The target was the phosphohistidine phosphatase SixA.

Target sequence: MKLYLVQHGKSLSKEIDPGCPLSPEGEEDVRQVSEFLRASGITVNSVLHSGKMRAHQTAEIFADALLISGEEDVIDGIKPNDSIQDFSIKVHQFKSDTMLVGHLPFMEKMVSYLITGNEDSAIVAYKQGSVVCLQQDKEEHWRIQWMLRPETVGANYI

Starting minibinder sequence: QSLFSDLEPILEEVVDIYFKNPNRAGRDAALEERGKDGLLSKISTEEQEIELFKLMREMAEKKGYSEDEIQTFLNELEDYYFGQ

Co-folded model of the target and the binder:
């Protein structure tokens, strides 16, 4: 089973828009990453997000590209400062390939916790719009399959 | 000292406004003013945002608030400064 841990795309400041939606740059970054993953043959059975506008908009773009059937929805417990250990219980209940769209520091700490058992290991360097792919083996151990940052994809991948 | 070392009095005020002010409208107005007047102008990177919230956690811990209270505080402050 694969788990995709996504940081939302770059967002506008509250001063510009109180809802802090994705910026034009953030939308373009997320579109480029999602199309790269789609062109690589990646699909997911579920796309879940924190409920924050920037995470929801990011999740919609990924779902449009990668979700073959199933749901795009809100999940509780992935806000920036939510408990890593509490949410790890829900991670073990996922039955199919799942994408989670959320925030730092949560996403970085979740990767660190699942791989090393220590949420403070700091083993991946997220940027807004990044995706980390984790895979669980039959013994329930997690491994990093790959990580993708928007700048790795580049503007030519439209 | 870090970029935020001189902000300790402001951080303490934000914690006190959140936990000690029972009036939501007055609390929100005061927190908005503090964001505009100092805290948010100091943030230009995600690393700086994470450090600011780490210092907020440390201040709330120093004042004796529980882990559950602090988790709620930080998530509500995040909503307030960076949008829901």
């Amino acid at each position: 089973m694969k788990l995709y841990l996504v940081q939302h795309g770059k967002s506008l400041s509250k001063e510009i828009d109180p809802g802090c939606p994705l910026s034009p740059e953030g939308e373009e970054d997320v579109r480029q990453v999602s199309e790269f993953l789609r062109a690589s043959g990646i699909t997911v059975n579920s796309v879940l997000h924190s409920g924050k506008m920037r995470a929801h908009q990011t999740a919609e773009i990924f779902a449009d590209a990668l979700l073959i059937s199933g749901e795009e929805d809100v999940i509780d417990g992935i806000k920036p400062n939510d408990s890593i250990q509490d949410f790890s219980i829900k991670v073990h209940q996922f039955k199919s390939d799942t994408m989670l769209v959320g925030h730092l520091p949560f996403m970085e700490k979740m990767v660190s916790y699942l791989i090393t058992g220590n949420e403070d290991s700091a083993i991946v360097a997220y940027k807004q719009g990044s995706v980390v792919c984790l895979q669980q083996d039959k013994e329930e151990h997690w491994r990093i399959q790959w990580m993708l940052r928007p700048e790795t994809v580049g503007a030519n991948y439209i | 000292q870090s970029l935020f070392s001189d902000l300790e009095p402001i951080l303490e005020e934000v914690v006190d406004i959140y936990f000690k002010n029972p009036n939501r409208a007055g609390r929100d107005a005061a927190l908005e003013e503090r964001g505009k007047d100092g805290l948010l102008s100091k943030i230009s990177t995600e690393e700086q945002e994470i450090e600011l919230f780490k210092l907020m956690r440390e201040m709330a811990e120093k004042k004796g608030y529980s882990e559950d209270e602090i988790q709620t505080f930080l998530n509500e402050l995040e909503d307030y400064y960076f949008g829901q």

Nothing here was assayed: every structure and every effect on binding is a model's prediction.

The first variant carried I50→M, which was predicted to weaken binding. In the binder's third helix, I50 had rested against the target's L104, and with methionine there the binder could not be placed reliably. A compact, branched side chain may have suited this hydrophobic spot better than a long, flexible one. The starting design remained the parent sequence.

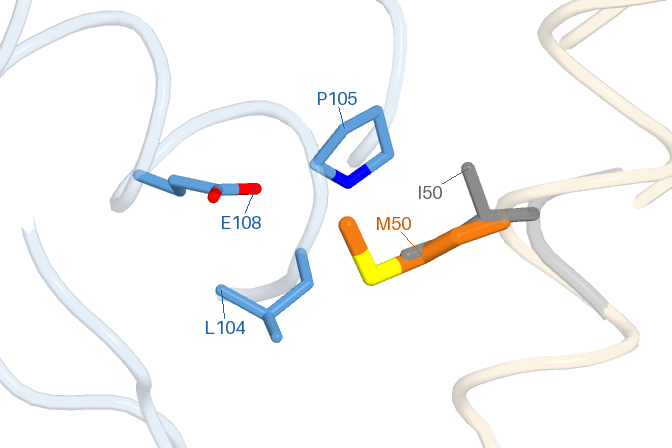
I50→M beside target L104, P105 and E108, with the old side chain gray, the new one orange and target residues blue. These views use one predicted model apiece and draw its polar contacts as dashes; the text counts only contacts that most of the models share.

Q71→N, in the fourth helix, came out as strongly affinity-enhancing in the model. The glutamine had leaned on the target's D82, whereas the asparagine lay against target N81, which also gained a hydrogen bond from binder N75. Shortening the amide by one methylene probably let the helix fit this loop better. That apparently outweighed losing the backbone hydrogen bond from binder G83 to target K52 and bringing binder R57 near the likewise positive target K109. This variant became the parent sequence.

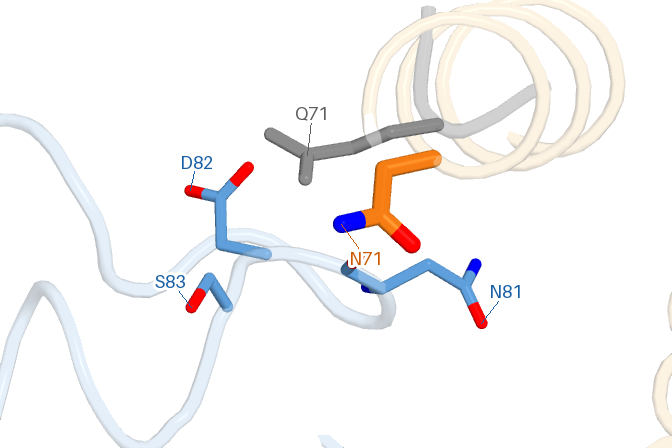
Q71→N with target N81, D82 and S83.

Against that parent sequence, G83→E was predicted to bind far worse. The glutamate formed a salt bridge with target R54, but the glycine's backbone hydrogen bond to that arginine disappeared, as did those from binder F82 to target R54 and binder Q84 to target M53. The binder's tail may have needed glycine's flexibility to line up its main chain.

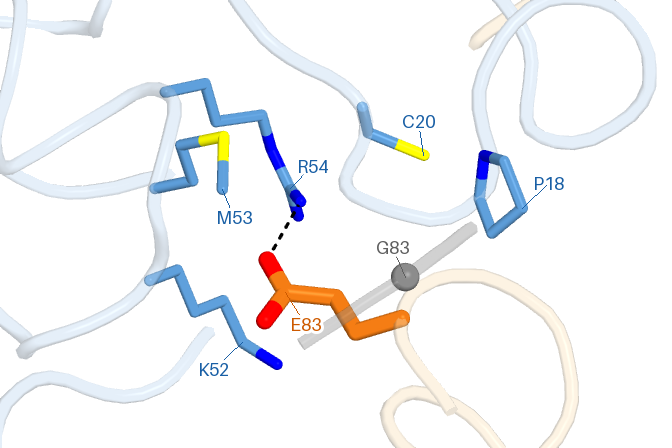
G83→E with target P18, C20, K52, M53 and R54.

In the prediction, F82→Q made binding much weaker. F82, at the end of the fourth helix, had hydrogen-bonded to target R54 through its backbone. Glutamine only grazed the target's K14, P18, C20 and R54, and binder G83 also lost its bond to the arginine. A hydrophobic side chain may have helped position this stretch of backbone.

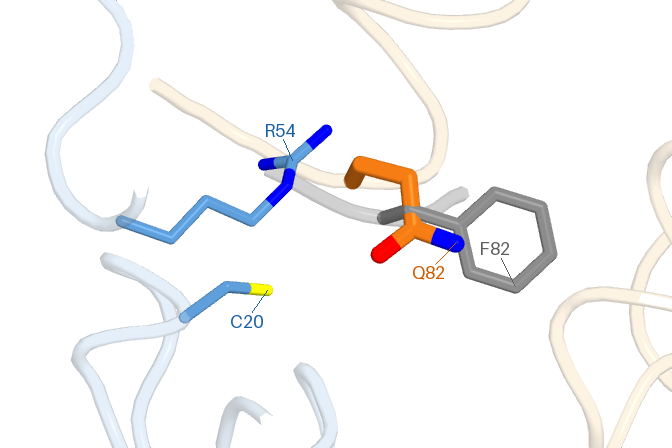
F82→Q with target C20 and R54.

The combination A30→F/I43→E/F53→M/F82→L was computed to reduce affinity. Binder positions 30 and 43 had no lasting contact before or after, M53 lost a faint touch on target N81, and L82 lacked the backbone bond to target R54. The salt bridge from binder E78 to that arginine also went, although binder K42 now met target E15. A looser hold on the arginine was a plausible cause, but no single mutation could be blamed.

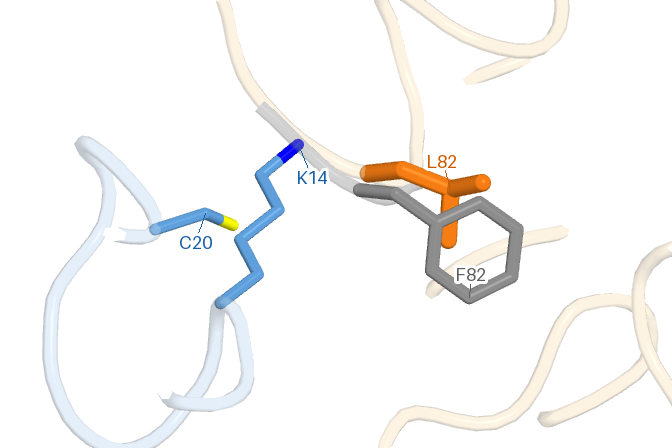
F82→L with target K14 and C20.

Compared with the parent sequence, Y81→R was expected to bind worse. Both side chains merely brushed target K14, yet the backbone bonds from binder F82, G83 and Q84 to target R54 and M53 all vanished. Perhaps the tyrosine had steadied the end of the fourth helix, or another positive charge was unwelcome near this basic patch.

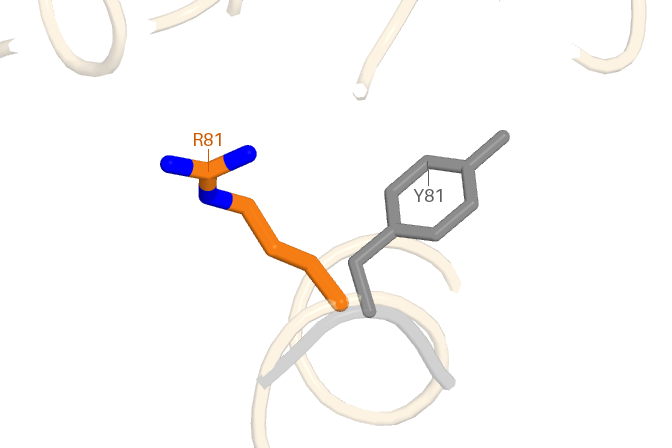
Y81→R, with no target residue near enough to draw.

As modelled, E46→A/I50→V/F53→L/Y80→L made binding far weaker. Binder E46 had hydrogen-bonded to target Q7 and lain against target Q128, while binder I50 had covered target L104. None of the smaller residues at 46, 50 and 53 kept a contact, and the tail's bonds to target R54 and M53 were lost too. Binder L80 retained the backbone bond to target K14, so trimming the third helix seemed the likelier cause.

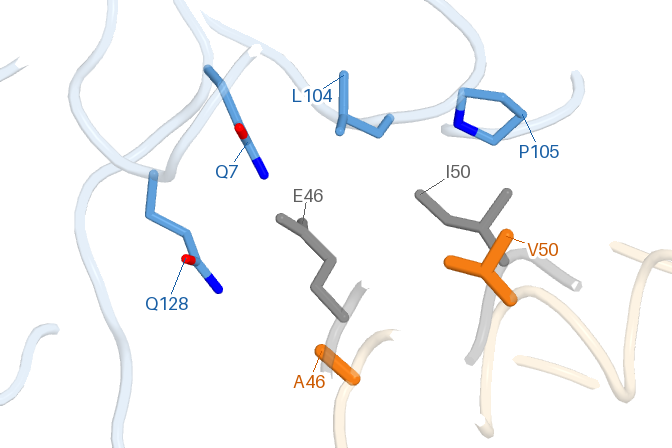
E46→A/I50→V with target Q7, L104, P105 and Q128.

The model marked D79→W as strongly affinity-reducing. From the fourth helix, D79 had formed a salt bridge with target K52. Tryptophan removed the charge and added a bulky ring, either of which could explain why no dependable binding arrangement emerged.

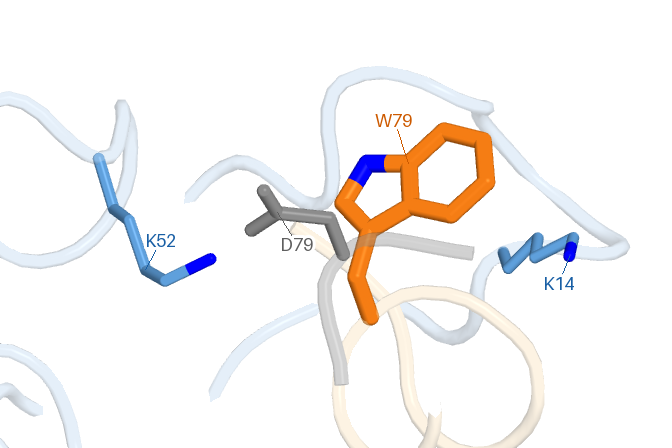
D79→W with target K14 and K52.

Versus the parent sequence, E47→D/E49→S/E78→S/Y80→L was predicted to bind better. Binder D47 hydrogen-bonded to target Q7, where E47 had lacked a stable partner. Serine at binder position 78 gave up the salt bridge to target R54 and most of the contact with target P80. Binder E46 then left the target's Q7 and Q128, took over that salt bridge and hydrogen-bonded to target H8 and H103.

Binder position 49 stayed out of contact, L80 kept the backbone bond to target K14, and binder R57 no longer sat near target K109. The gain plausibly came from the carboxylates sharing out their partners more favorably, though no mutation was isolated. All four passed into the new parent sequence.

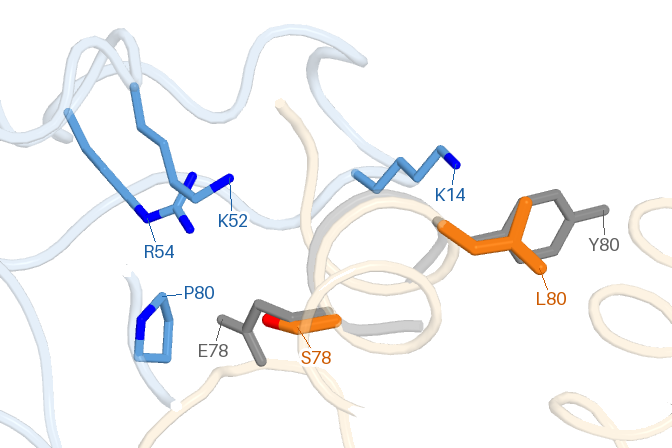
E78→S/Y80→L with target K14, K52, R54 and P80.

The reversion D47→E was predicted to make binding much weaker. The aspartate had bonded to target Q7, and with glutamate the binder's placement became uncertain. Since the charge was unchanged, side-chain length seemed to matter in this background, even though earlier parent sequences had accommodated glutamate.

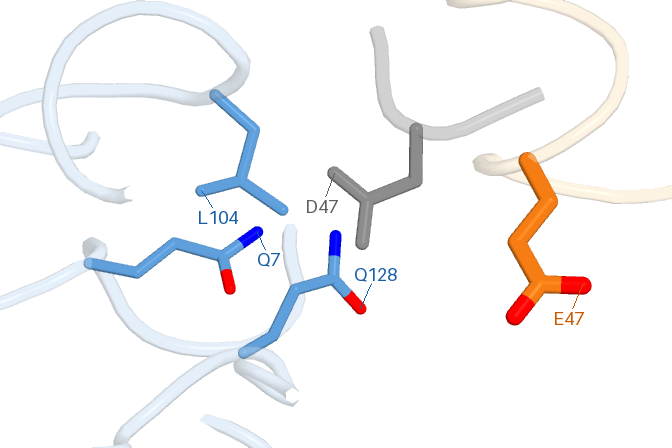
D47→E laid onto the parent's pose, with target Q7, L104 and Q128.

E46→F/D47→L/L74→E/L80→F registered as a large loss of predicted affinity, and gave no trustworthy complex. It put hydrophobic side chains in place of the carboxylates serving target Q7, H8, R54 and H103, a charge where binder L74 had met target N81, and a ring at the position bonded to target K14. Mismatched polarity was a reasonable suspect, but the individual effects could not be separated.

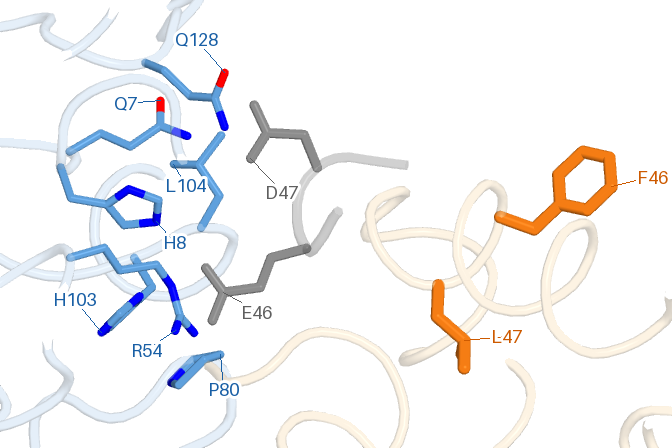
E46→F/D47→L laid onto the parent's pose, with target Q7, H8, R54, P80, H103, L104 and Q128.

On its own, F82→L was expected to bind about as well as the parent sequence. Leucine skimmed target C20 and R54 without making phenylalanine's backbone bond to the arginine, so that bond appeared dispensable here. Set beside the glutamine result, albeit in a different background, this suggested that hydrophobic character mattered more than the ring. The parent sequence kept F82.

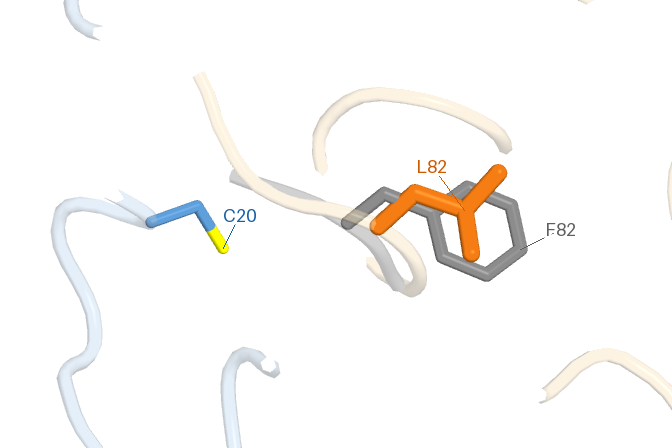
F82→L with target C20.

By the model's account, D47→E/N71→Q/S78→E/L80→Y made binding far weaker. Among these returns to starting residues, binder E78 recovered its salt bridge to target R54 and its packing against target P80. However, E47 lost the bond to target Q7, Q71 shifted from target N81 to target S83, and Y80 lost the backbone bond to target K14. The result agreed with the single mutations that had favored shorter side chains at binder positions 47 and 71.

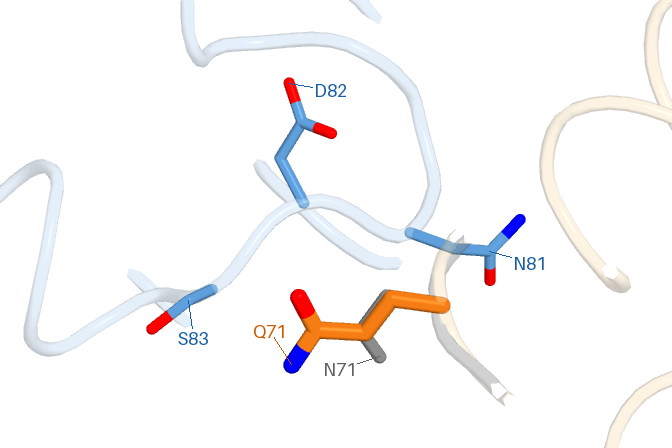
N71→Q with target N81, D82 and S83.

S2→A/F4→Y/S49→T/N71→Q was computed to be sharply affinity-reducing. Binder positions 2, 4 and 49 made no persistent contact in either form. Q71 left target N81 to hydrogen-bond with target D82, while binder E46 abandoned the target's H8, R54 and H103 bonds for Q7 and Q128, and binder R57 again approached target K109. The glutamine was the likeliest culprit, despite its new hydrogen bond, although the other mutations may have contributed.

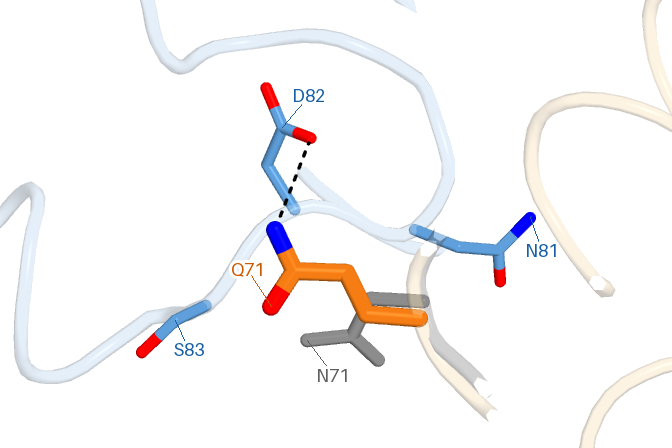
N71→Q beside target N81, D82 and S83.

Relative to the parent sequence, N23→D was predicted to bind better. This binder loop residue had no sustained contact with the target as either amide or acid, so the contacts did not explain the gain. The mutation was carried into the parent sequence.

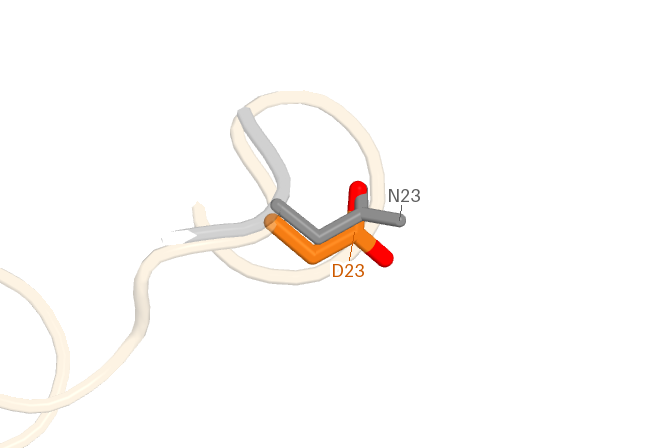
N23→D, with no target residue near enough to draw.

In this background, I50→M made predicted binding much weaker. Methionine sat against target L104 and P105 just as isoleucine had, so no lost partner accounted for the drop. As before, the more rigid, β-branched isoleucine may simply have fitted better.

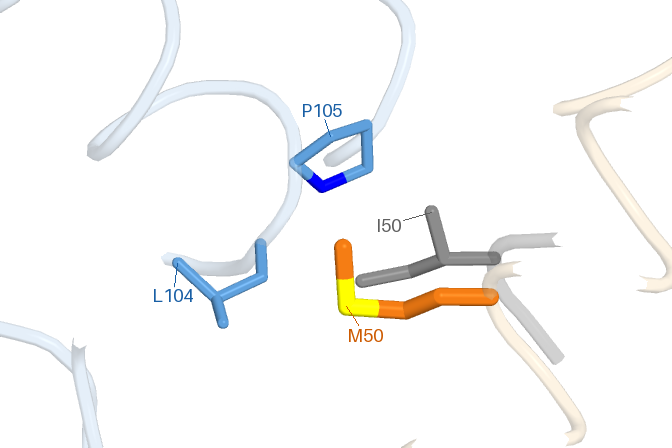
I50→M with target L104 and P105.

The prediction classed R57→E/L74→G/D79→N/Q84→P as strongly affinity-reducing, and the binder found no well-defined position. Binder L74 and, marginally, R57 had touched target N81, binder D79 had paired with target K52, and binder Q84 had bonded to the backbone of target M53. Glycine could have loosened the helix, asparagine removed a charge, and proline restricted the tail and removed its amide hydrogen. Any of these, or the charge reversal at 57, might have contributed.

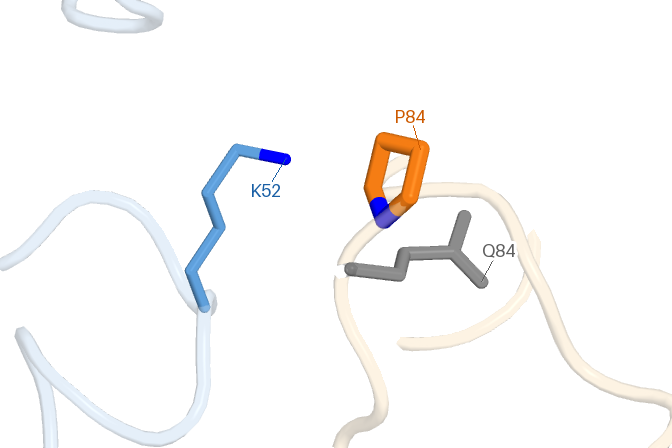
Q84→P with target K52.

Versus the parent sequence, F53→Q was modelled as binding far worse. In the third helix, F53 had only just reached target N81, and glutamine formed a hydrogen bond with it. Meanwhile binder E32 lost its salt bridge to target K14, and binder E46 exchanged its links to target H8 and R54 for a bond to target Q7. The ring may have supported the packing that kept the binder's helices aligned with the target.

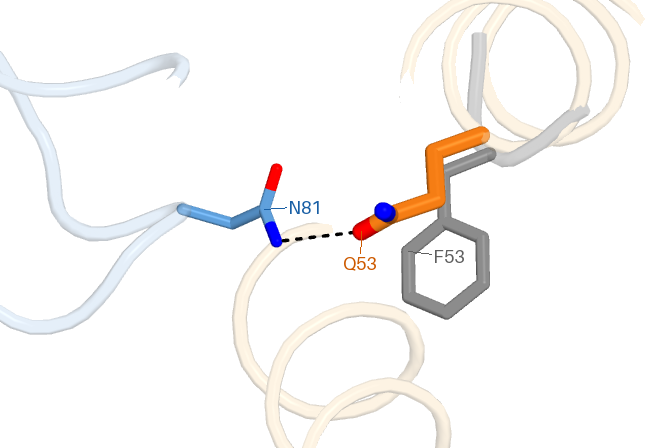
F53→Q with target N81.

The best design overall carried N23→D/E47→D/E49→S/Q71→N/E78→S/Y80→L. It was predicted to bind far better than the starting design, through a confidently modelled interface.

Final sequence: QSLFSDLEPILEEVVDIYFKNPDRAGRDAALEERGKDGLLSKISTEDQSIELFKLMREMAEKKGYSEDEINTFLNELSDLYFGQ

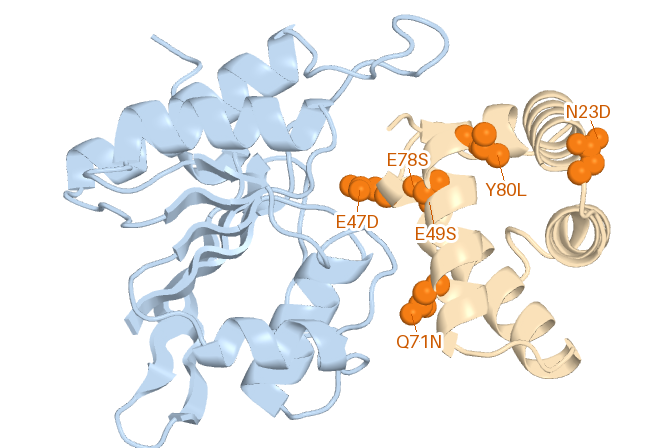
The final complex, with the target pale blue, the binder pale orange and side chains that differ from the start as orange spheres.

Taken together, the predictions favored a binder that met SixA mainly through its third and fourth helices and its tail. On the third helix, they favored glutamate at 46 to reach target H8, R54 and H103, the shorter aspartate at 47 for target Q7, and isoleucine at 50 against target L104 and P105. On the fourth, the short amide of N71 joined L74 and N75 around target N81, and D79 supplied an acid for target K52. Target K14 was held by binder E32 and the backbone of binder residue 80. The main chain of binder residues 82 to 84 engaged target R54 and M53, with a hydrophobic residue preferred at 82 and glycine at 83. Aspartate at 23 helped for no visible reason, while S49, S78 and L80 were favored only as part of a group.

The predictions argued against lengthening binder residues 47 or 71, placing methionine at 50, stripping the interface acids, or making F53, Y81 or F82 strongly polar, however little those rings touched the target. A new salt bridge or hydrogen bond was a poor bargain when it came with the loss of the tail's backbone bonds or of the network around binder E46.